Biochemist: The target is the ATP-binding protein from Gammaproteobacteria bacterium, and the chain shown may be one domain of it. Target sequence: MHVTDMVMHIDNKLGEGSRRTVEKTLTGSQGVVHAHFNDRRPHLMLVSYDTDSTSSFEILAQVAKQHLCAERIG
The binder is a 78-residue minibinder. Starting sequence: MVDVELLDVLVEPDPEDPSLLLITFTFRVGGEIRVISAKVNKEGFWEVKPSEVAGLSDDELDVVLKKIRREIRRYLAQ

Structure prediction before any mutation:
């Protein structure tokens, strides 16, 4: 296991309930250790993931399956 | 109203990973030139470098990323 972080920008403007749902869905995904929105910058999400199990592009694809537009910025 | 203008777009193969495109955007943001590169995979997912978007306000960042996404979608639709 080799855990690293990424910062994702989600273009969609999400309310608190929707942000909590996205966090739970991503944290349940293979290779994702945890995912948390920055509540003061609600377009930004910190995602910690296992690089042996998944990749940043695979995580972006999973977010797209939730009908969200996202890209990695860090 | 944020002050963001896209001035130029250059598309080339990524020299570091031939499976990716490197798309370089030249913006004017608040009167200053800012160059932002995006690495784009074949499915249309993309990333930018944190150093190149550092210091943008939240509103400026949102507009920049939306303009980048629009240009990437236009290129891939050709």
């Amino acid at each position: 296991m080799h855990v690293t972080d990424m910062v994702m920008h989600i273009d969609n403007k999400l309310g608190e309930g929707s942000r909590r749902t996205v966090e739970k869905t991503l944290t349940g995904s293979q290779g994702v250790v945890h995912a948390h929105f920055n509540d003061r910058r609600p377009h930004l999400m910190l995602v910690s993931y296992d690089t042996d199990s998944t990749s940043s592009f695979e995580i972006l694809a999973q977010v797209a399956k939730q009908h969200l537009c996202a890209e990695r910025i860090g | 109203m944020v002050d963001v203008e896209l001035l130029d777009v250059l598309v080339e193969p990524d020299p570091e990973d031939p499976s990716l495109l490197l798309i370089t955007f030249t913006f004017r943001v608040g009167g200053e030139i800012r160059v932002i590169s995006a690495k784009v995979n074949k499915e249309g997912f993309w990333e930018v470098k944190p150093s190149e978007v550092a210091g943008l306000s939240d509103d400026e960042l949102d507009v920049v990323l939306k303009k980048i996404r629009r240009e990437i979608r236009r290129y891939l639709a050709q």
Every structure here, and every verdict on binding, is computed rather than measured. The first mutation is R69K, on helix 1 of the binder. R69 packs on target D11 and C69 and forms a salt bridge with D11. What does lysine do there?

Structural biologist: Predicted binding is unchanged, so the starting design remains the parent. K69 keeps the salt bridge with target D11 but loses the packing on D11 and C69, and nearby K66 no longer packs on D11. The likely reason for the tie is that lysine preserves the positive charge facing an acid.

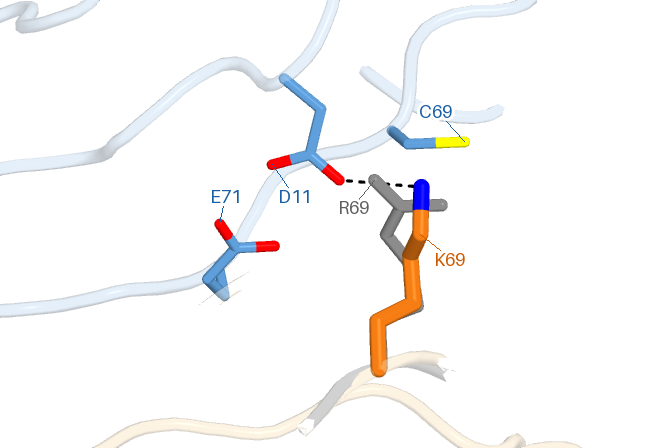
Close-up of R69K with target D11, C69 and E71; the old side chain is gray, the new one orange and the target's residues blue. The close-ups each come from a single predicted structure, whose polar contacts are dashed; the text counts only contacts that most of the models share.

Biochemist: Next is D62H, also on helix 1. In the parent, D62 sits close to target D11, one acid beside another. What happens with histidine?

Structural biologist: Predicted affinity increases by a large margin, and D62H becomes the new parent. H62 now packs on target D11. The gain probably comes from removing the repulsion between two negative charges.

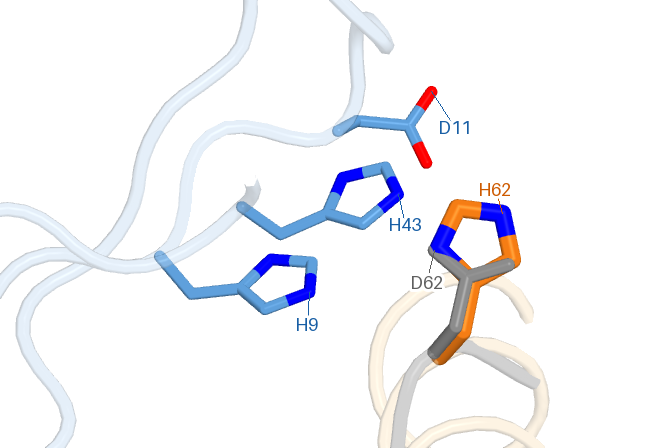
Close-up of D62H with target H9, D11 and H43.

Biochemist: The next design carries four mutations: L20Y in a loop, F45I and E47R on strand 4, and H62Y on helix 1. In the parent, L20 packs on target F57, F45 on F57, L60, A61 and A64, E47 on R72, and H62 on D11. How does the set fare?

Structural biologist: The combination is predicted to be very harmful, and the parent stays. The model can't place this variant against the target with any confidence, so there are no new contacts to interpret. One plausible contributor is E47R, which would bring a positive charge toward target R72, but the four mutations can't be separated here.

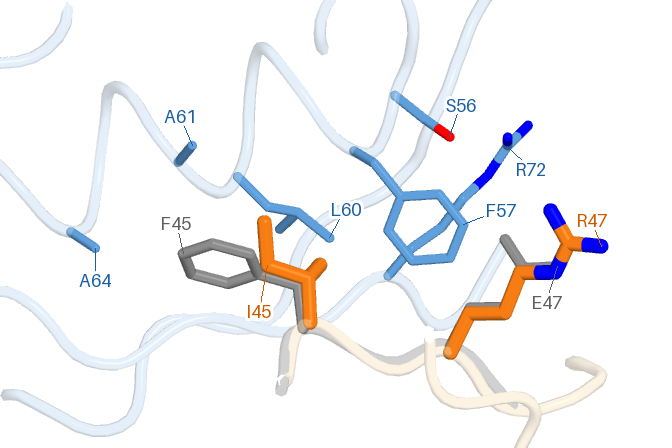
Close-up of F45I and E47R, with the variant laid onto the earlier design's pose, and target S56, F57, L60, A61, A64 and R72.

Biochemist: Now a single mutation on strand 4, W46E. W46 packs on target E71, and its backbone hydrogen-bonds with the backbone of R72. Does glutamate suit that spot?

Structural biologist: It is expected to hurt badly, and the parent is kept. Again the predicted placement is too uncertain to read contacts from. Swapping an aromatic ring for a negative charge beside target E71, itself an acid, likely creates repulsion.

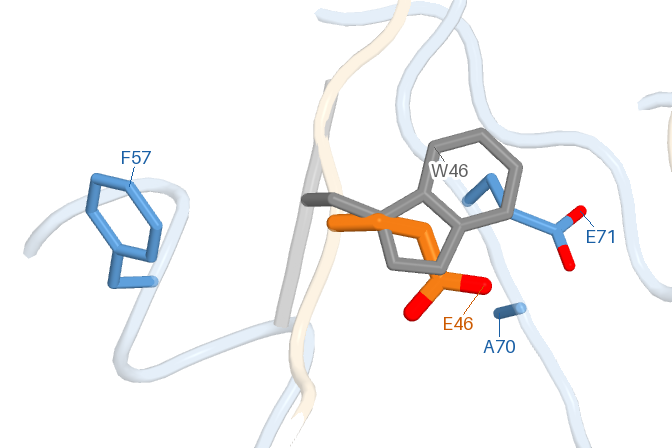
Close-up of W46E with target F57, A70 and E71.

Biochemist: Same position, different side chain: W46F. The starting contacts are the ones just described, with E71 and the backbone of R72. What does phenylalanine do?

Structural biologist: This one is predicted to improve binding, and it becomes the parent. F46 shows the same contacts as W46: packing on target E71 and the paired backbone hydrogen bond with R72. The contacts therefore don't explain the gain. They show only that a smaller aromatic ring can fill the same role.

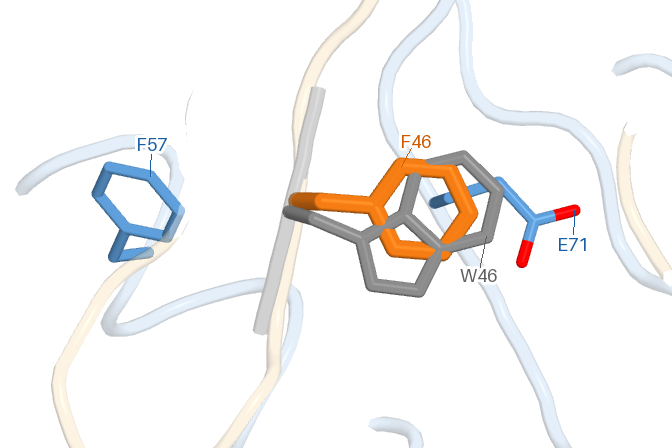
Close-up of W46F with target F57 and E71.

Biochemist: Another group of four follows: F45Y and F46D on strand 4, with L61A and R69Y on helix 1. In the parent, F45 packs on target F57, L60, A61 and A64. F46 has the contacts just given, and L61 packs on H9. R69 packs on D11 and C69 and now forms salt bridges with both D11 and E71. What is the prediction?

Structural biologist: Predicted binding is greatly reduced, so the parent stands. No trustworthy docked arrangement emerges, and the new side chains can't be assigned contacts. The set puts an acid near target E71 and removes the positive charge that pairs with D11 and E71. Either change could contribute, but this design can't apportion the blame.

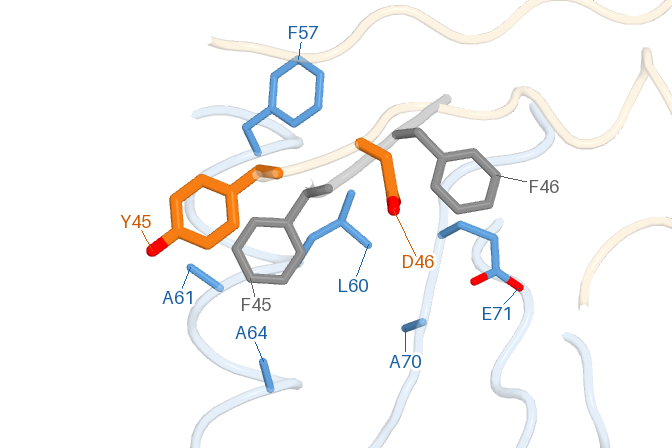
Close-up of F45Y and F46D, with the variant laid onto the earlier design's pose, and target F57, L60, A61, A64, A70 and E71.

Biochemist: L10D moves to strand 1 of the binder, where L10 has no steady contact with the target. Does a charge there matter?

Structural biologist: It is predicted to be harmless, neither helping nor hurting, and the parent is unchanged. D10 has no steady target contact either, which fits a position away from the interface.

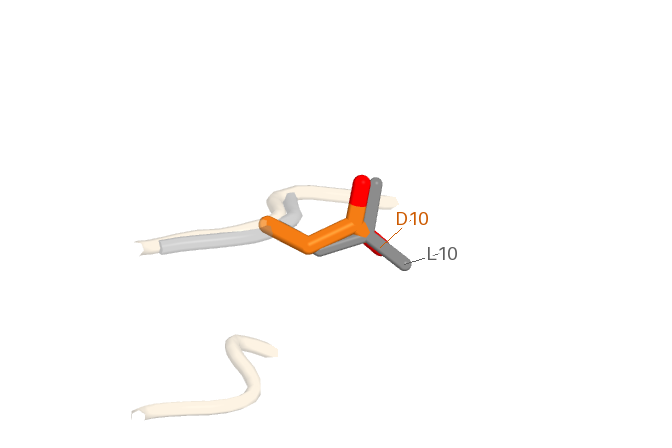
Close-up of L10D, where no target residue is close enough to be drawn.

Biochemist: The next set is E32V and I33E on strand 3, E43P in a loop, and F45L on strand 4. E32 and I33 have no steady target contact, and E43 only grazes target A61. F45 packs on F57, L60, A61 and A64. How do they do together?

Structural biologist: Together they are expected to help, and this design becomes the parent. L45 still packs on target F57, L60 and A61, though no longer on A64. V32, E33 and P43 make no steady contact. Unmutated E47 gains a hydrogen bond to S56 and packing on F57. Leucine is smaller than phenylalanine and still greasy, which may suit this patch, but the gain belongs to the group, not to any one member.

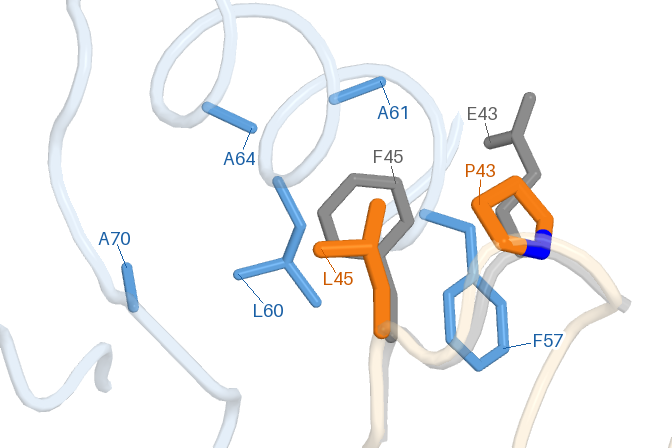
Close-up of F45L and E43P with target F57, L60, A61, A64 and A70.

Biochemist: That brings E47 into focus, with the mutation E47V on strand 4. In the parent, E47 hydrogen-bonds to target S56 and packs on F57 and R72. What does valine change?

Structural biologist: Predicted affinity decreases, so E47 is retained in the parent. V47 packs only on target R72. Elsewhere there are gains: V48 adds a backbone hydrogen bond with G74, D58 packs on R41, and L61 packs on I73. L65, however, loses I73. The likely cost is that valine can neither hydrogen-bond to S56 nor offer a negative charge near R72.

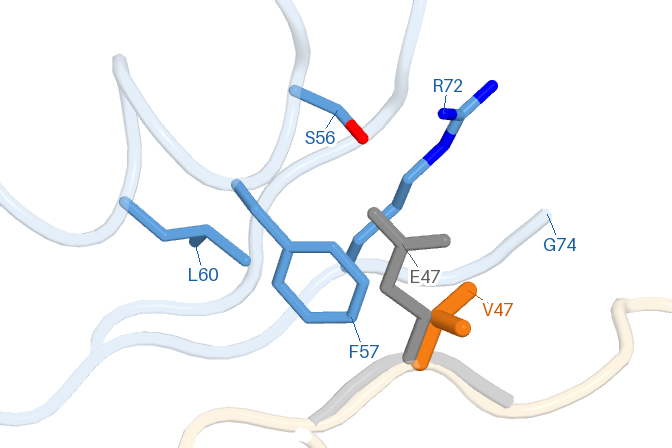
Close-up of E47V with target S56, F57, L60, R72 and G74.

Biochemist: Back to helix 1 for R69H. R69 packs on target D11 and C69 and forms salt bridges with D11 and E71. Can histidine stand in?

Structural biologist: It is predicted to impair binding severely, and the parent keeps R69. H69 does hydrogen-bond to target D11 and E71 and packs on C69 and E71, yet H62 loses its own hydrogen bond to D11. Histidine is shorter than arginine and mostly uncharged at neutral pH, so it probably pairs less strongly with the two acids.

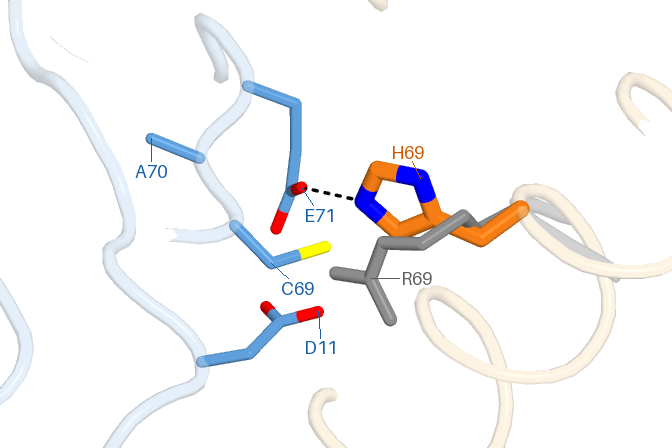
Close-up of R69H with target D11, C69, A70 and E71.

Biochemist: K49P lies in the loop after strand 4. K49 only brushes target I73. What does proline do?

Structural biologist: Predicted binding is unchanged, and so is the parent. P49 brushes I73 much as lysine did, although neighboring V48 loses its packing on that residue. The mutated side chain had little contact to lose, which may be why the swap is tolerated.

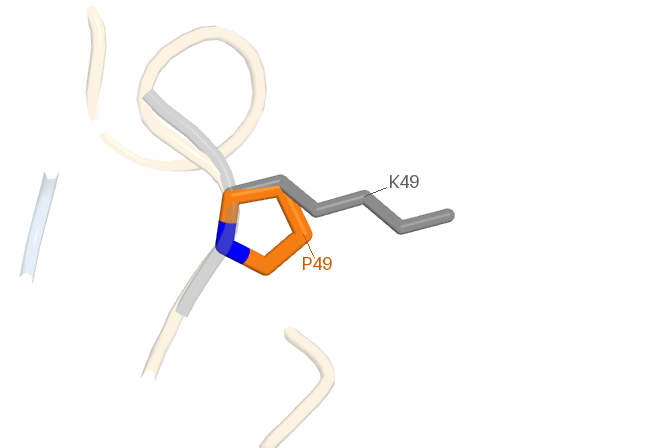
Close-up of K49P, where no target residue is close enough to be drawn.

Biochemist: R69Y now appears on its own. The parent arginine still has its salt bridges to target D11 and E71 and its packing on D11 and C69. What does tyrosine give?

Structural biologist: A large predicted loss, so the parent is kept. Y69 makes no steady contact with the target, and H62 again loses its hydrogen bond to D11. Tyrosine carries no positive charge to pair with the acids, which is the simplest explanation.

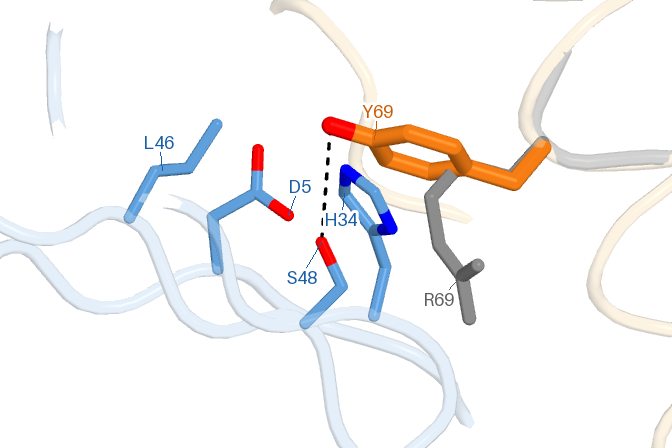
Close-up of R69Y, with the old binder laid onto the new pose, and target D5, H34, L46 and S48.

Biochemist: L20Y, seen earlier within a group, is now tested alone. L20 sits in a loop and packs on target F57. What changes?

Structural biologist: Almost nothing: the mutation is predicted to be harmless, and the parent stays. Y20 still packs on F57, and K39 of the binder now joins it there. One aromatic ring against another is a reasonable substitute for leucine.

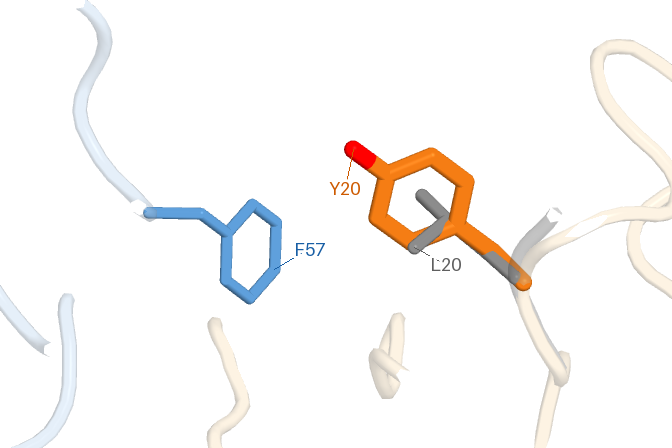
Close-up of L20Y with target F57.

Biochemist: R69L puts a greasy side chain in place of the arginine that pairs with target D11 and E71 and packs on D11 and C69. How does it fare?

Structural biologist: Binding is predicted to be far weaker, and R69 remains in the parent. L69 keeps the packing on target C69 but has no salt bridge to either acid, and H62 loses its hydrogen bond to D11 once more. Greasy contact alone apparently doesn't replace the charge.

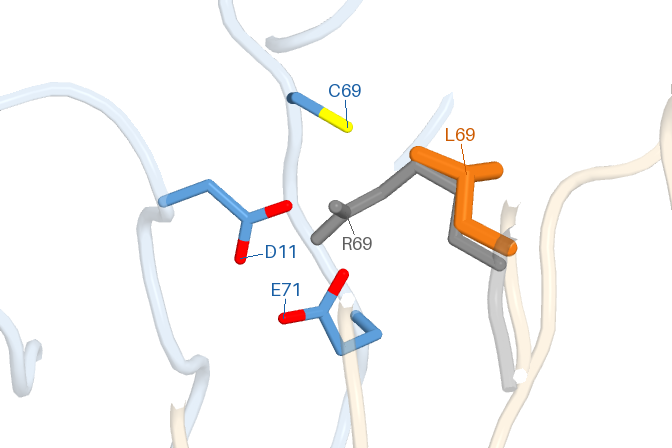
Close-up of R69L with target D11, C69 and E71.

Biochemist: L20F returns to the loop residue that packs on target F57. Does phenylalanine behave differently there?

Structural biologist: The prediction shows no real change, so the parent holds. F20 packs on F57, K39 does too, and E47 gains a salt bridge with target R72. Those extra contacts bring no predicted benefit, and the contacts don't show why.

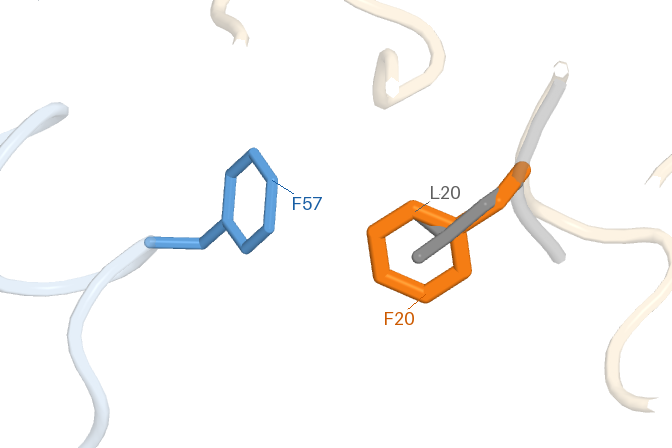
Close-up of L20F with target F57.

Biochemist: V48F is on strand 4. V48 packs on target I73, and its backbone hydrogen-bonds with the backbone of R72. Is there room for a larger side chain?

Structural biologist: Apparently not: the mutation is predicted to be strongly harmful, and the parent stays. F48 keeps both the packing on I73 and the backbone hydrogen bond with R72, but P50 and L65 both lose their packing on I73. The bulkier ring may crowd those neighbors out.

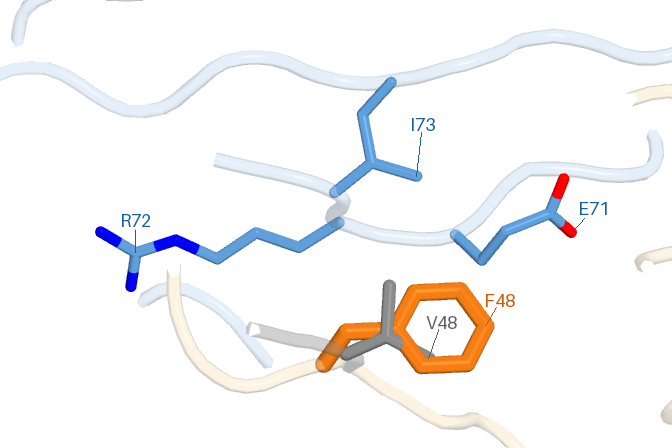
Close-up of V48F with target E71, R72 and I73.

Biochemist: Which design stands as the best, then, and what does it carry?

Structural biologist: The best is the parent that has stood since the E32V, I33E, E43P and F45L set. It also carries D62H and W46F, and its predicted affinity is far higher than the starting design's. Final sequence: MVDVELLDVLVEPDPEDPSLLLITFTFRVGGVERVISAKVNKPGLFEVKPSEVAGLSDDELHVVLKKIRREIRRYLAQ

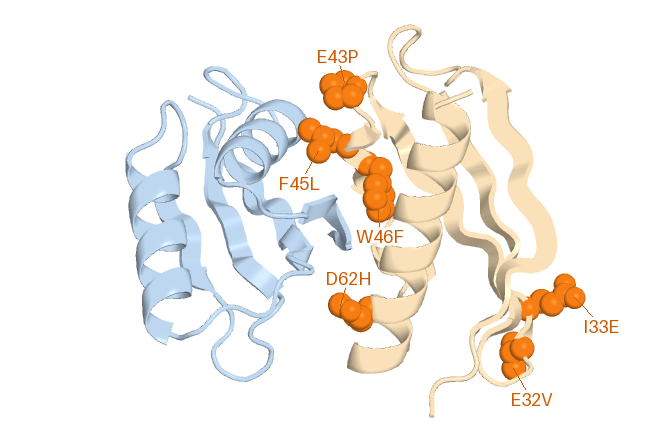
The whole final complex, with the target pale blue, the binder pale orange, and the side chains that differ from the start shown as orange spheres.

Biochemist: What does this target want from a binder?

Structural biologist: The predictions favor a strand and a helix working together. On strand 4, position 45 faces a greasy patch of target F57, L60 and A61 and needs an apolar side chain. Phenylalanine and leucine both serve, though leucine was tested only within a group. Position 46, beside target E71, favors an aromatic, with phenylalanine ahead of tryptophan, and an acid should be avoided. Position 47 favors glutamate, which reaches S56, F57 and R72. Position 48 favors compact valine against I73 over bulky phenylalanine.

On helix 1, position 69 needs a full positive charge for target D11 and E71. Arginine is the safe choice. Lysine matched it, but only in the starting design, while histidine, tyrosine and leucine all cost a great deal. Position 62, near D11, favors histidine over an acid. L61 and L65 add greasy contacts with H9, but L61 was changed only within a failing group and L65 never, so their importance is untested.

Position 20 is forgiving: leucine, tyrosine and phenylalanine all pack on F57 with similar predicted binding. Positions 10 and 49 also tolerate the changes tried. The broad advice is to match charge to charge, keep acids away from D11 and E71, and count contacts cautiously, since several designs kept or gained them without any predicted benefit.